# Mutating a minibinder against peptide-methionine (R)-S-oxide reductase

The starting design is a 63-residue minibinder that rests on a mostly loop-built surface of its target, peptide-methionine (R)-S-oxide reductase. All structures and binding effects here are computed, not measured.

Target: MVETPSWYKNIAKLSPLAYKVTQLSGTEEAFSSELYTNKRDGIYTCVVCNSSLFSSKHKYLSGTGWPSFYQTIDDTSVATNVDRKYGLTRTEVHCEKCKAHLGHVFDDGPRPTYLRYCINGVALRFVEN

Starting design: MKLPVIVMIGGERIELDEFPKDVLKEMKQKGLPLEVWENKKGNIVYGAADKEAAKFLKKRLLS

Backbone model:
């Protein structure tokens, strides 16, 4: 019998869109999340397991309409998977702890990393400092 | 060799020889925010900072 993780019950409480994004690898509409323009100082956590994923210090307005970060909060917050479908190759990003799909990472971001973590706002919660 | 300018407009990525100066001036006059950065290759990248800036850019650059 596999022990049930403490965050598992949170999946049932997700909005339909948050479920579609985190559990079914969906994507929210551009500019639909209030977190895109959020400039408050704080931490972005996983909507499923509440793990810390991104810091406001690394957030920037990318023009894409999705919350964008040039860096994760630490090396262990997210994991990646190469997604190859229909001739497209992208690097998928998911929560390391609960495996919730978050979005993708691209190499077109700003200094210092030149990375763009393009993250669905519905997959995040914001905790103000 | 001149690097293209990149414009990020919602889900669209556009390459231009240069960002049109009249569009920049109009956006500034209208208070439509842009973010600007340089990518690893040295391209200058412009990003629409909110939904209204993105709508304006789509109209001016993609119509």
């Amino acid at each position: 019998m596999v022990e049930t993780p403490s965050w598992y019950k949170n999946i049932a409480k997700l909005s339909p869109l948050a479920y579609k994004v985190t559990q079914l690898s969906g994507t929210e509409e551009a500019f639909s999340s209030e977190l895109y323009t959020n400039k408050r100082d704080g931490i972005y956590t996983c909507v499923v397991c509440n793990s810390s994923l991104f810091s406001s210090k690394h957030k920037y307005l990318s023009g894409t309409g999705w919350p964008s970060f040039y860096q994760t909060i630490d090396d262990t917050s997210v994991a990646t998977n190469v997604d190859r479908k229909y001739g497209l190759t992208r690097t998928e990003v998911h929560c390391e702890k609960c495996k919730a799909h978050l979005g993708h990472v691209f190499d077109d971001g700003p200094r210092p990393t030149y990375l763009r973590y393009c993250i669905n706002g519905v997959a995040l919660r914001f905790v103000e400092n | 060799m001149k690097l293209p300018v990149i414009v990020m407009i919602g889900g669209e990525r556009i390459e231009l020889d240069e960002f049109p100066k009249d569009v920049l001036k109009e956006m500034k006059q209208k208070g439509l925010p842009l973010e600007v950065w340089e990518n690893k290759k040295g391209n200058i990248v412009y990003g629409a900072a909110d939904k209204e800036a993105a709508k304006f850019l789509k109209k001016r650059l993609l119509s």

The binder's Met8 and Gly10 meet target Gly63, while its third strand lays Glu35 against target Leu61 and Trp37 against target Tyr60, Ser62 and Pro110. Binder Lys40 touches target Tyr114, and the second helix leans on target Phe31.

Each design is compared with the parent sequence, the best so far, and only improvements carry forward. Residues belong to the binder unless marked as the target's.

## Met8Leu + Lys40Phe + Lys51Phe

Q: Do these mutations affect binding?

A: They seem to: predicted binding weakens. The original residues touch target Gly63, Tyr114 and Phe31, respectively. The mutant has no reliable pose, and no single mutation can be blamed.

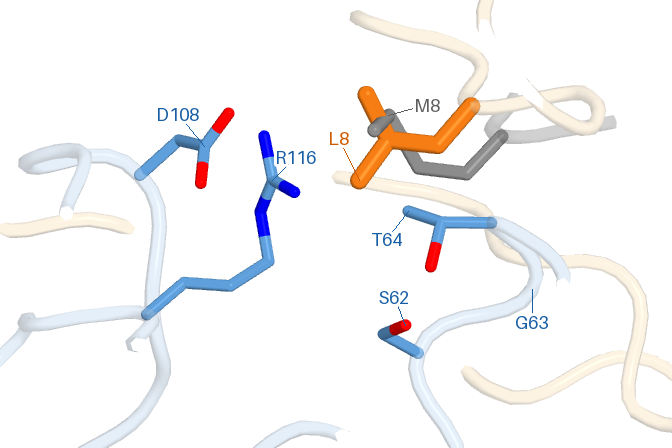
Met8Leu near target Gly63, with the old side chain gray, the new orange and target residues blue. These views use one predicted model apiece and draw its polar contacts as dashes; a bond that most other predictions lack is treated as absent in the text.

## Gly10Asn + Ala48Tyr + Ala54Lys

Q: Would this set be a gain or a loss?

A: A predicted loss. Gly10 and Ala48 use their backbones to hydrogen-bond with target Gly63 and Tyr36, and Ala54 meets target Phe31. Larger residues may crowd these spots, though the new pose is uncertain.

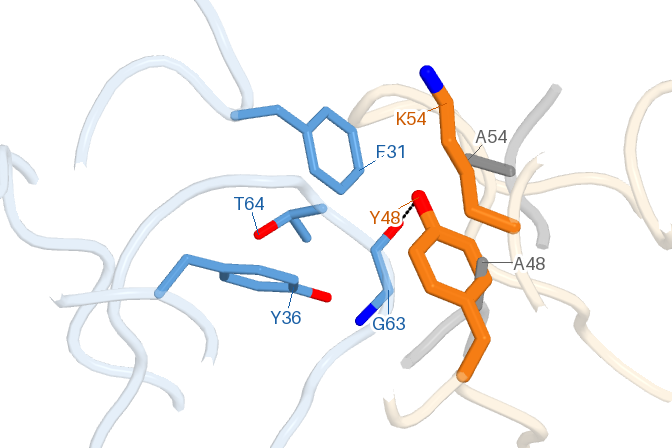
Ala48Tyr + Ala54Lys with target Phe31 and Tyr36.

## Glu35Ala

Q: Should I expect Glu35Ala to leave binding intact, or change it?

A: Leave it about intact, as modelled. Alanine still touches target Leu61, although Ala49 no longer does. The carboxylate seems dispensable in this parent sequence.

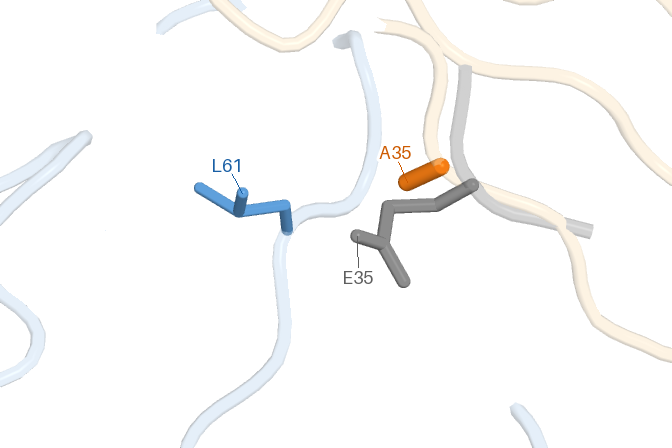
Glu35Ala beside target Leu61.

## Gln29Lys + Glu35Asp + Lys40Arg

Q: Do these mutations tend to improve or spoil binding?

A: Neither, by prediction. Asp35 and Arg40 add hydrogen bonds to the backbones of target Leu61 and Thr113, while position 29 makes no lasting contact. The extra bonds bring no evident net benefit.

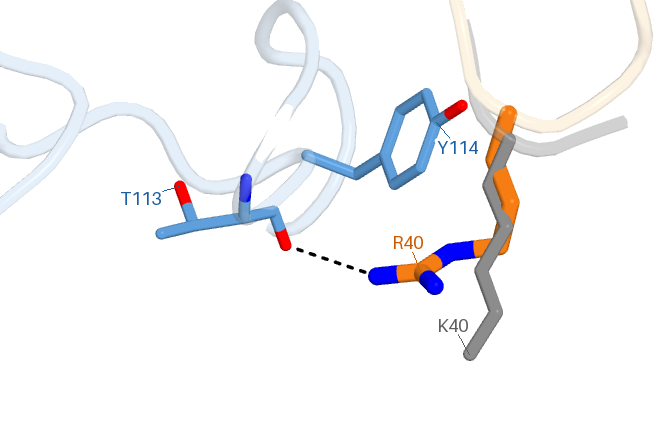
Lys40Arg beside target Thr113 and Tyr114.

## Met8Arg

Q: Does Met8Arg affect binding?

A: It seems to: predicted binding improves. On the first strand, arginine keeps the contact with target Gly63, adds target Thr64 and forms a salt bridge with target Asp108. This apparently outweighs the nearby positive charge of target Arg116 and the loss of Trp37's hydrogen bond to target Asp108. The design becomes the parent sequence.

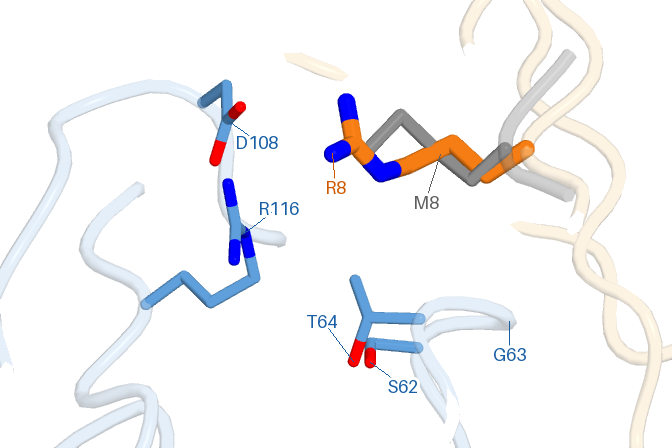
Met8Arg with target Thr64, Asp108 and Arg116.

## Arg8Tyr + Glu38Met + Ala48Leu

Q: Is this combination a gain or a loss?

A: A large predicted loss, with no dependable pose. Tyrosine cannot keep Arg8's salt bridge, and leucine may crowd the approach to target Tyr36. Glu38 only grazes the target, but its share cannot be separated.

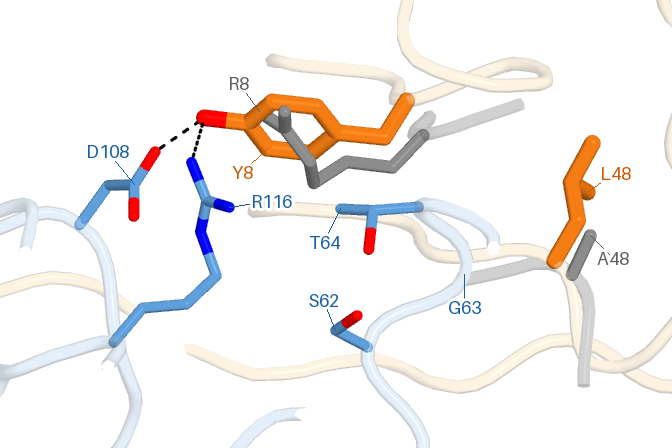
Arg8Tyr + Ala48Leu with target Gly63 and Asp108.

## Gly47Leu + Asp50Glu

Q: Will this pair leave binding intact, or change it?

A: Change it, much for the worse in the prediction. Gly47, on the fourth strand, skims target Ser62 and Gly63, where leucine may not fit. Loop residue Asp50 only brushes the target. The mutant cannot be placed confidently, so crowding remains a guess.

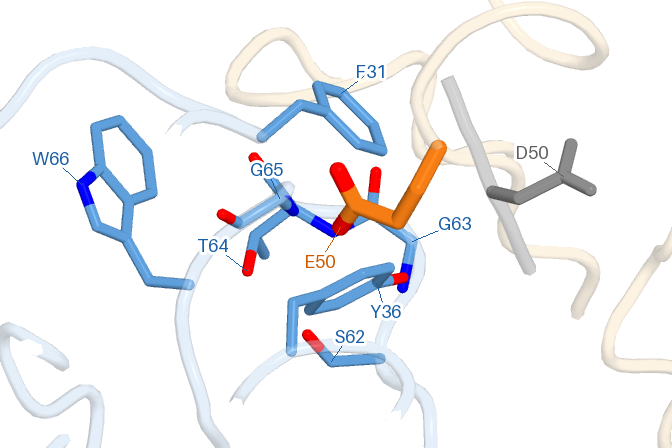
Asp50Glu laid onto the earlier design's pose, with target Phe31 and Tyr36.

## Pro33Glu + Lys40Arg

Q: Does this pair tend to improve or spoil binding?

A: It tends to improve predicted binding, and both mutations join the parent sequence. Glu33 comes just within reach of the oppositely charged target Lys39. Arg40 stays against target Tyr114 and hydrogen-bonds to the backbone of target Thr113. Glu35 gains contact with target Tyr60 and a hydrogen bond to target Leu61, which Ala49 releases. Neither mutation is tested alone.

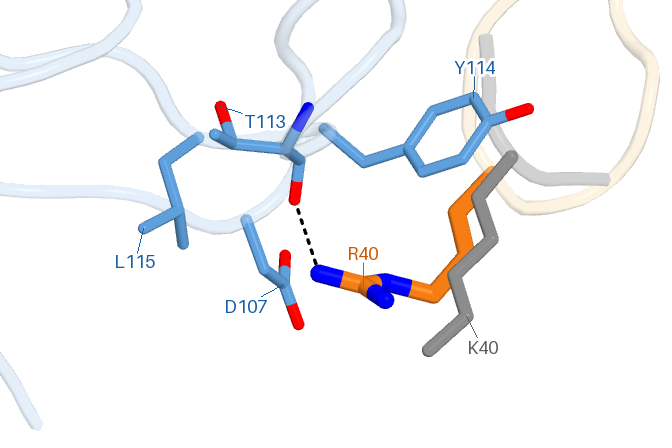
Lys40Arg near target Thr113 and Tyr114.

## Asn43Gln + Gly47Ala + Asp50Asn

Q: Do these mutations alter binding?

A: Apparently so: computed binding weakens sharply. Ala47 presses on target Ser62, Trp37 shifts from that residue to target Gly109, and Glu35 loses its newly gained contacts. Positions 43 and 50 show no contact change, making the added methyl the suspect.

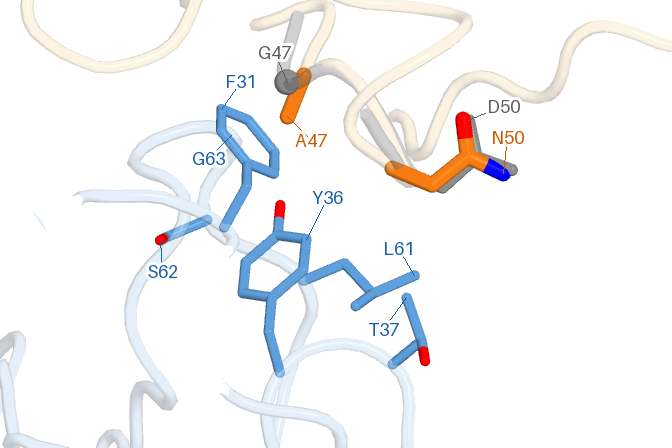
Gly47Ala + Asp50Asn with target Tyr36 and Ser62.

## Glu35Met

Q: Would Glu35Met be a gain or a loss?

A: A large computed loss. Methionine touches target Leu61 but gives up the hydrogen bond to its backbone and the contact with target Tyr60. Alanine was perhaps tolerated earlier because Glu35 then had neither to lose.

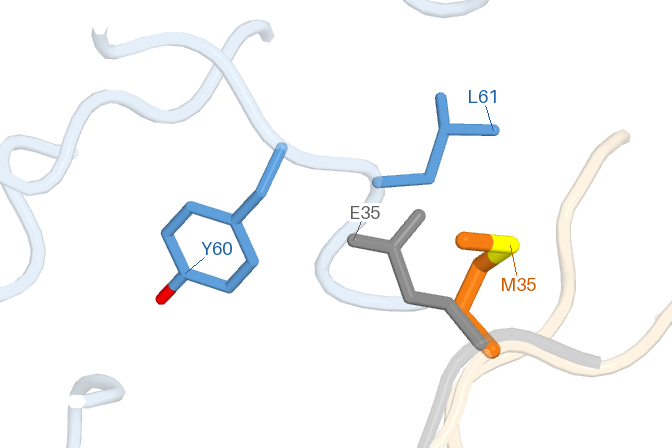
Glu35Met beside target Tyr60 and Leu61.

## Glu35Asp + Asp50Asn

Q: Should binding hold steady with this pair, or change?

A: It is predicted to change for the worse. Aspartate keeps the hydrogen bond to target Leu61 but, one carbon shorter, misses target Tyr60. That may be the cost, since Asn50 keeps the same faint contacts.

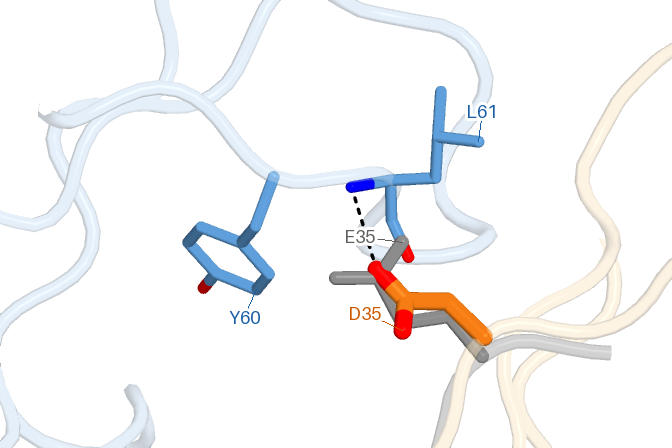
Glu35Asp beside target Tyr60 and Leu61.

## Arg8Ile + Arg13Glu

Q: Is this pair likely to improve or spoil binding?

A: It improves modelled binding and carries forward. Ile8 gives up the salt bridge but packs against target Ser62, Gly63 and Thr64, with no charge to repel target Arg116. That trade may explain the gain. Position 13, previously out of contact, now puts a negative charge near target Asp108, which looks unhelpful, but the effects are not separated.

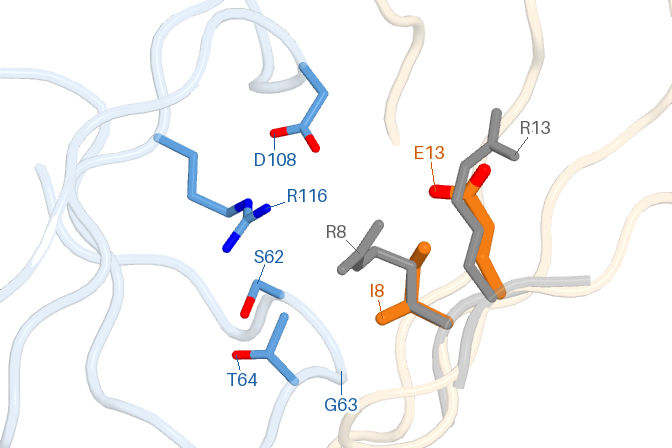
Arg8Ile + Arg13Glu with target Ser62, Asp108 and Arg116.

## Gly47Ala + Asp50Asn

Q: Does this pair affect binding?

A: It seems to: predicted binding falls steeply. Gly47 lies just beside target Leu61, Ser62 and Gly63, but the mutant offers no trustworthy pose to examine.

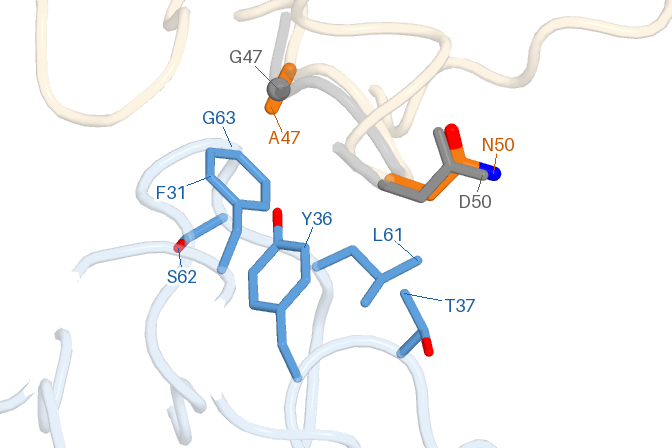
Gly47Ala + Asp50Asn with target Phe31, Tyr36 and Ser62.

## Lys2His + Gly47Ala

Q: Would these mutations bring a gain or a loss?

A: A large predicted loss. Position 2 stays off the interface. As Ala47 meets target Ser62, Ile8 loses that contact, and Glu35 loses both target Tyr60 and its hydrogen bond to target Leu61.

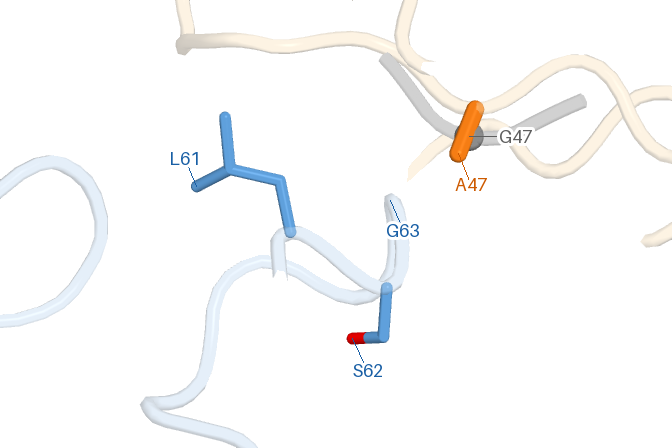
Gly47Ala beside target Leu61, Ser62 and Gly63.

## Gly47Ala

Q: Should I expect Gly47Ala alone to leave binding intact, or change it?

A: Change it: modelled binding is far worse. The same contacts disappear, so one methyl group is enough. It probably wedges against target Ser62 and disturbs the neighbouring fit.

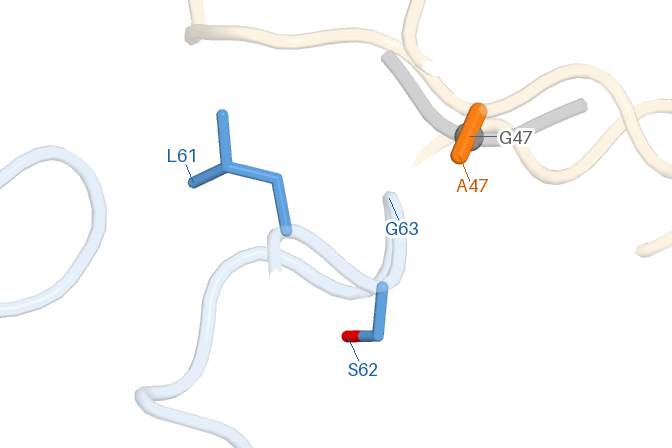
Gly47Ala with target Leu61, Ser62 and Gly63.

## Ile9Leu + Glu38Ile + Ala54Gln

Q: Does this set tend to improve or spoil binding?

A: It spoils predicted binding badly. Positions 9 and 38 still graze the target and Gln54 still meets target Phe31, so the contacts do not explain the drop.

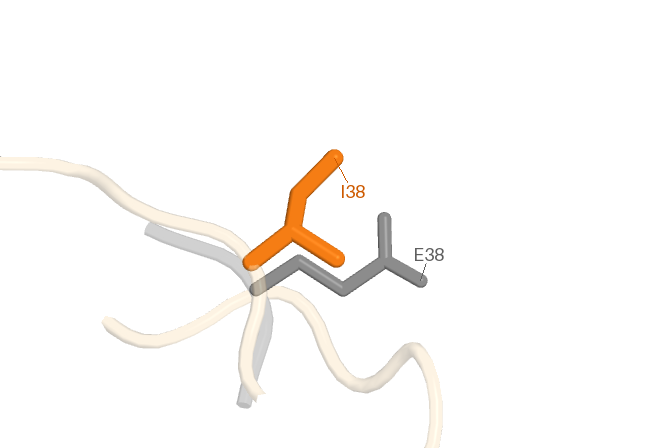
Glu38Ile, with no target residue close enough to draw.

## Ile9Met + Asp50Asn + Ala53Val

Q: Do these mutations affect binding?

A: They seem to: predicted binding improves, and all are kept. Met9 and Asn50 retain only light contacts, and Val53 has no steady one. Ile8 loses target Ser62 and Glu35 its hydrogen bond to target Leu61, leaving the gain unexplained.

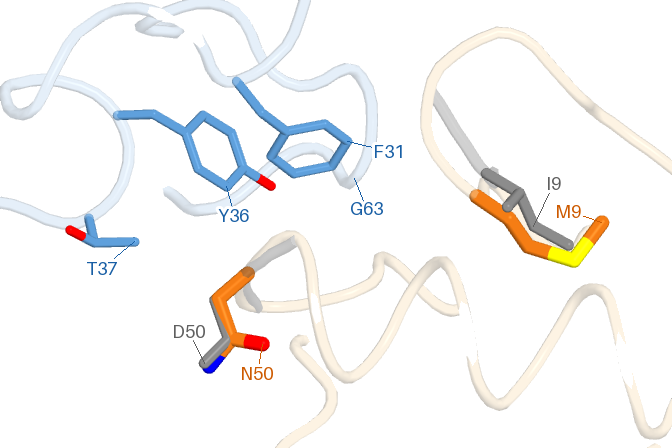
Ile9Met + Asp50Asn with target Phe31, Tyr36 and Gly63.

## Met8Ile + Ile9Met + Arg13Glu + Pro33Glu + Lys40Arg + Asp50Asn + Ala53Val

These accumulated mutations give the best design, which has a confidently modelled interface and is predicted to bind far better than the start.

Final design: MKLPVIVIMGGEEIELDEFPKDVLKEMKQKGLELEVWENRKGNIVYGAANKEVAKFLKKRLLS

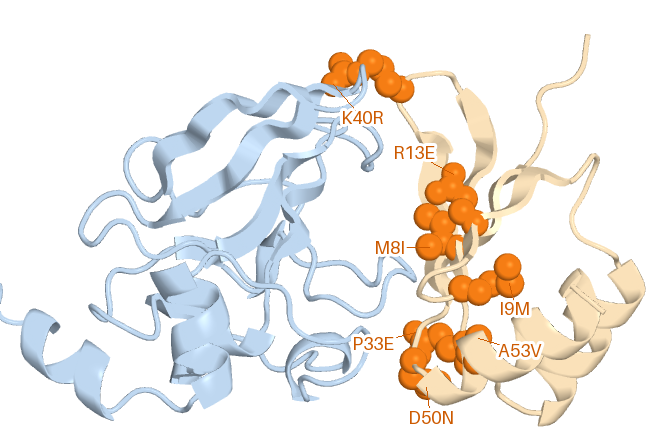
The final complex, with the target pale blue, the binder pale orange and side chains that differ from the start as orange spheres.

The predictions favor a close fit around the target loop from Tyr60 to Thr64. That means isoleucine at position 8, Gly10 bonded backbone to backbone with target Gly63, and the broad aromatic ring of Trp37 against target Tyr60, Ser62 and Pro110. Position 35 does best with glutamate, which reaches both target Tyr60 and Leu61.

Around this centre, the favored design has Glu33 in a salt bridge with target Lys39, Arg40 against target Tyr114, the Ala48 backbone bonded to target Tyr36, and Lys51 and Ala54 on target Phe31.

Above all, the predictions favor keeping glycine at 47 and avoiding methionine at 35. Bulkier residues at 10, 48 and 54, and hydrophobic replacements for Glu38, also look risky, though that evidence comes only from combined mutations.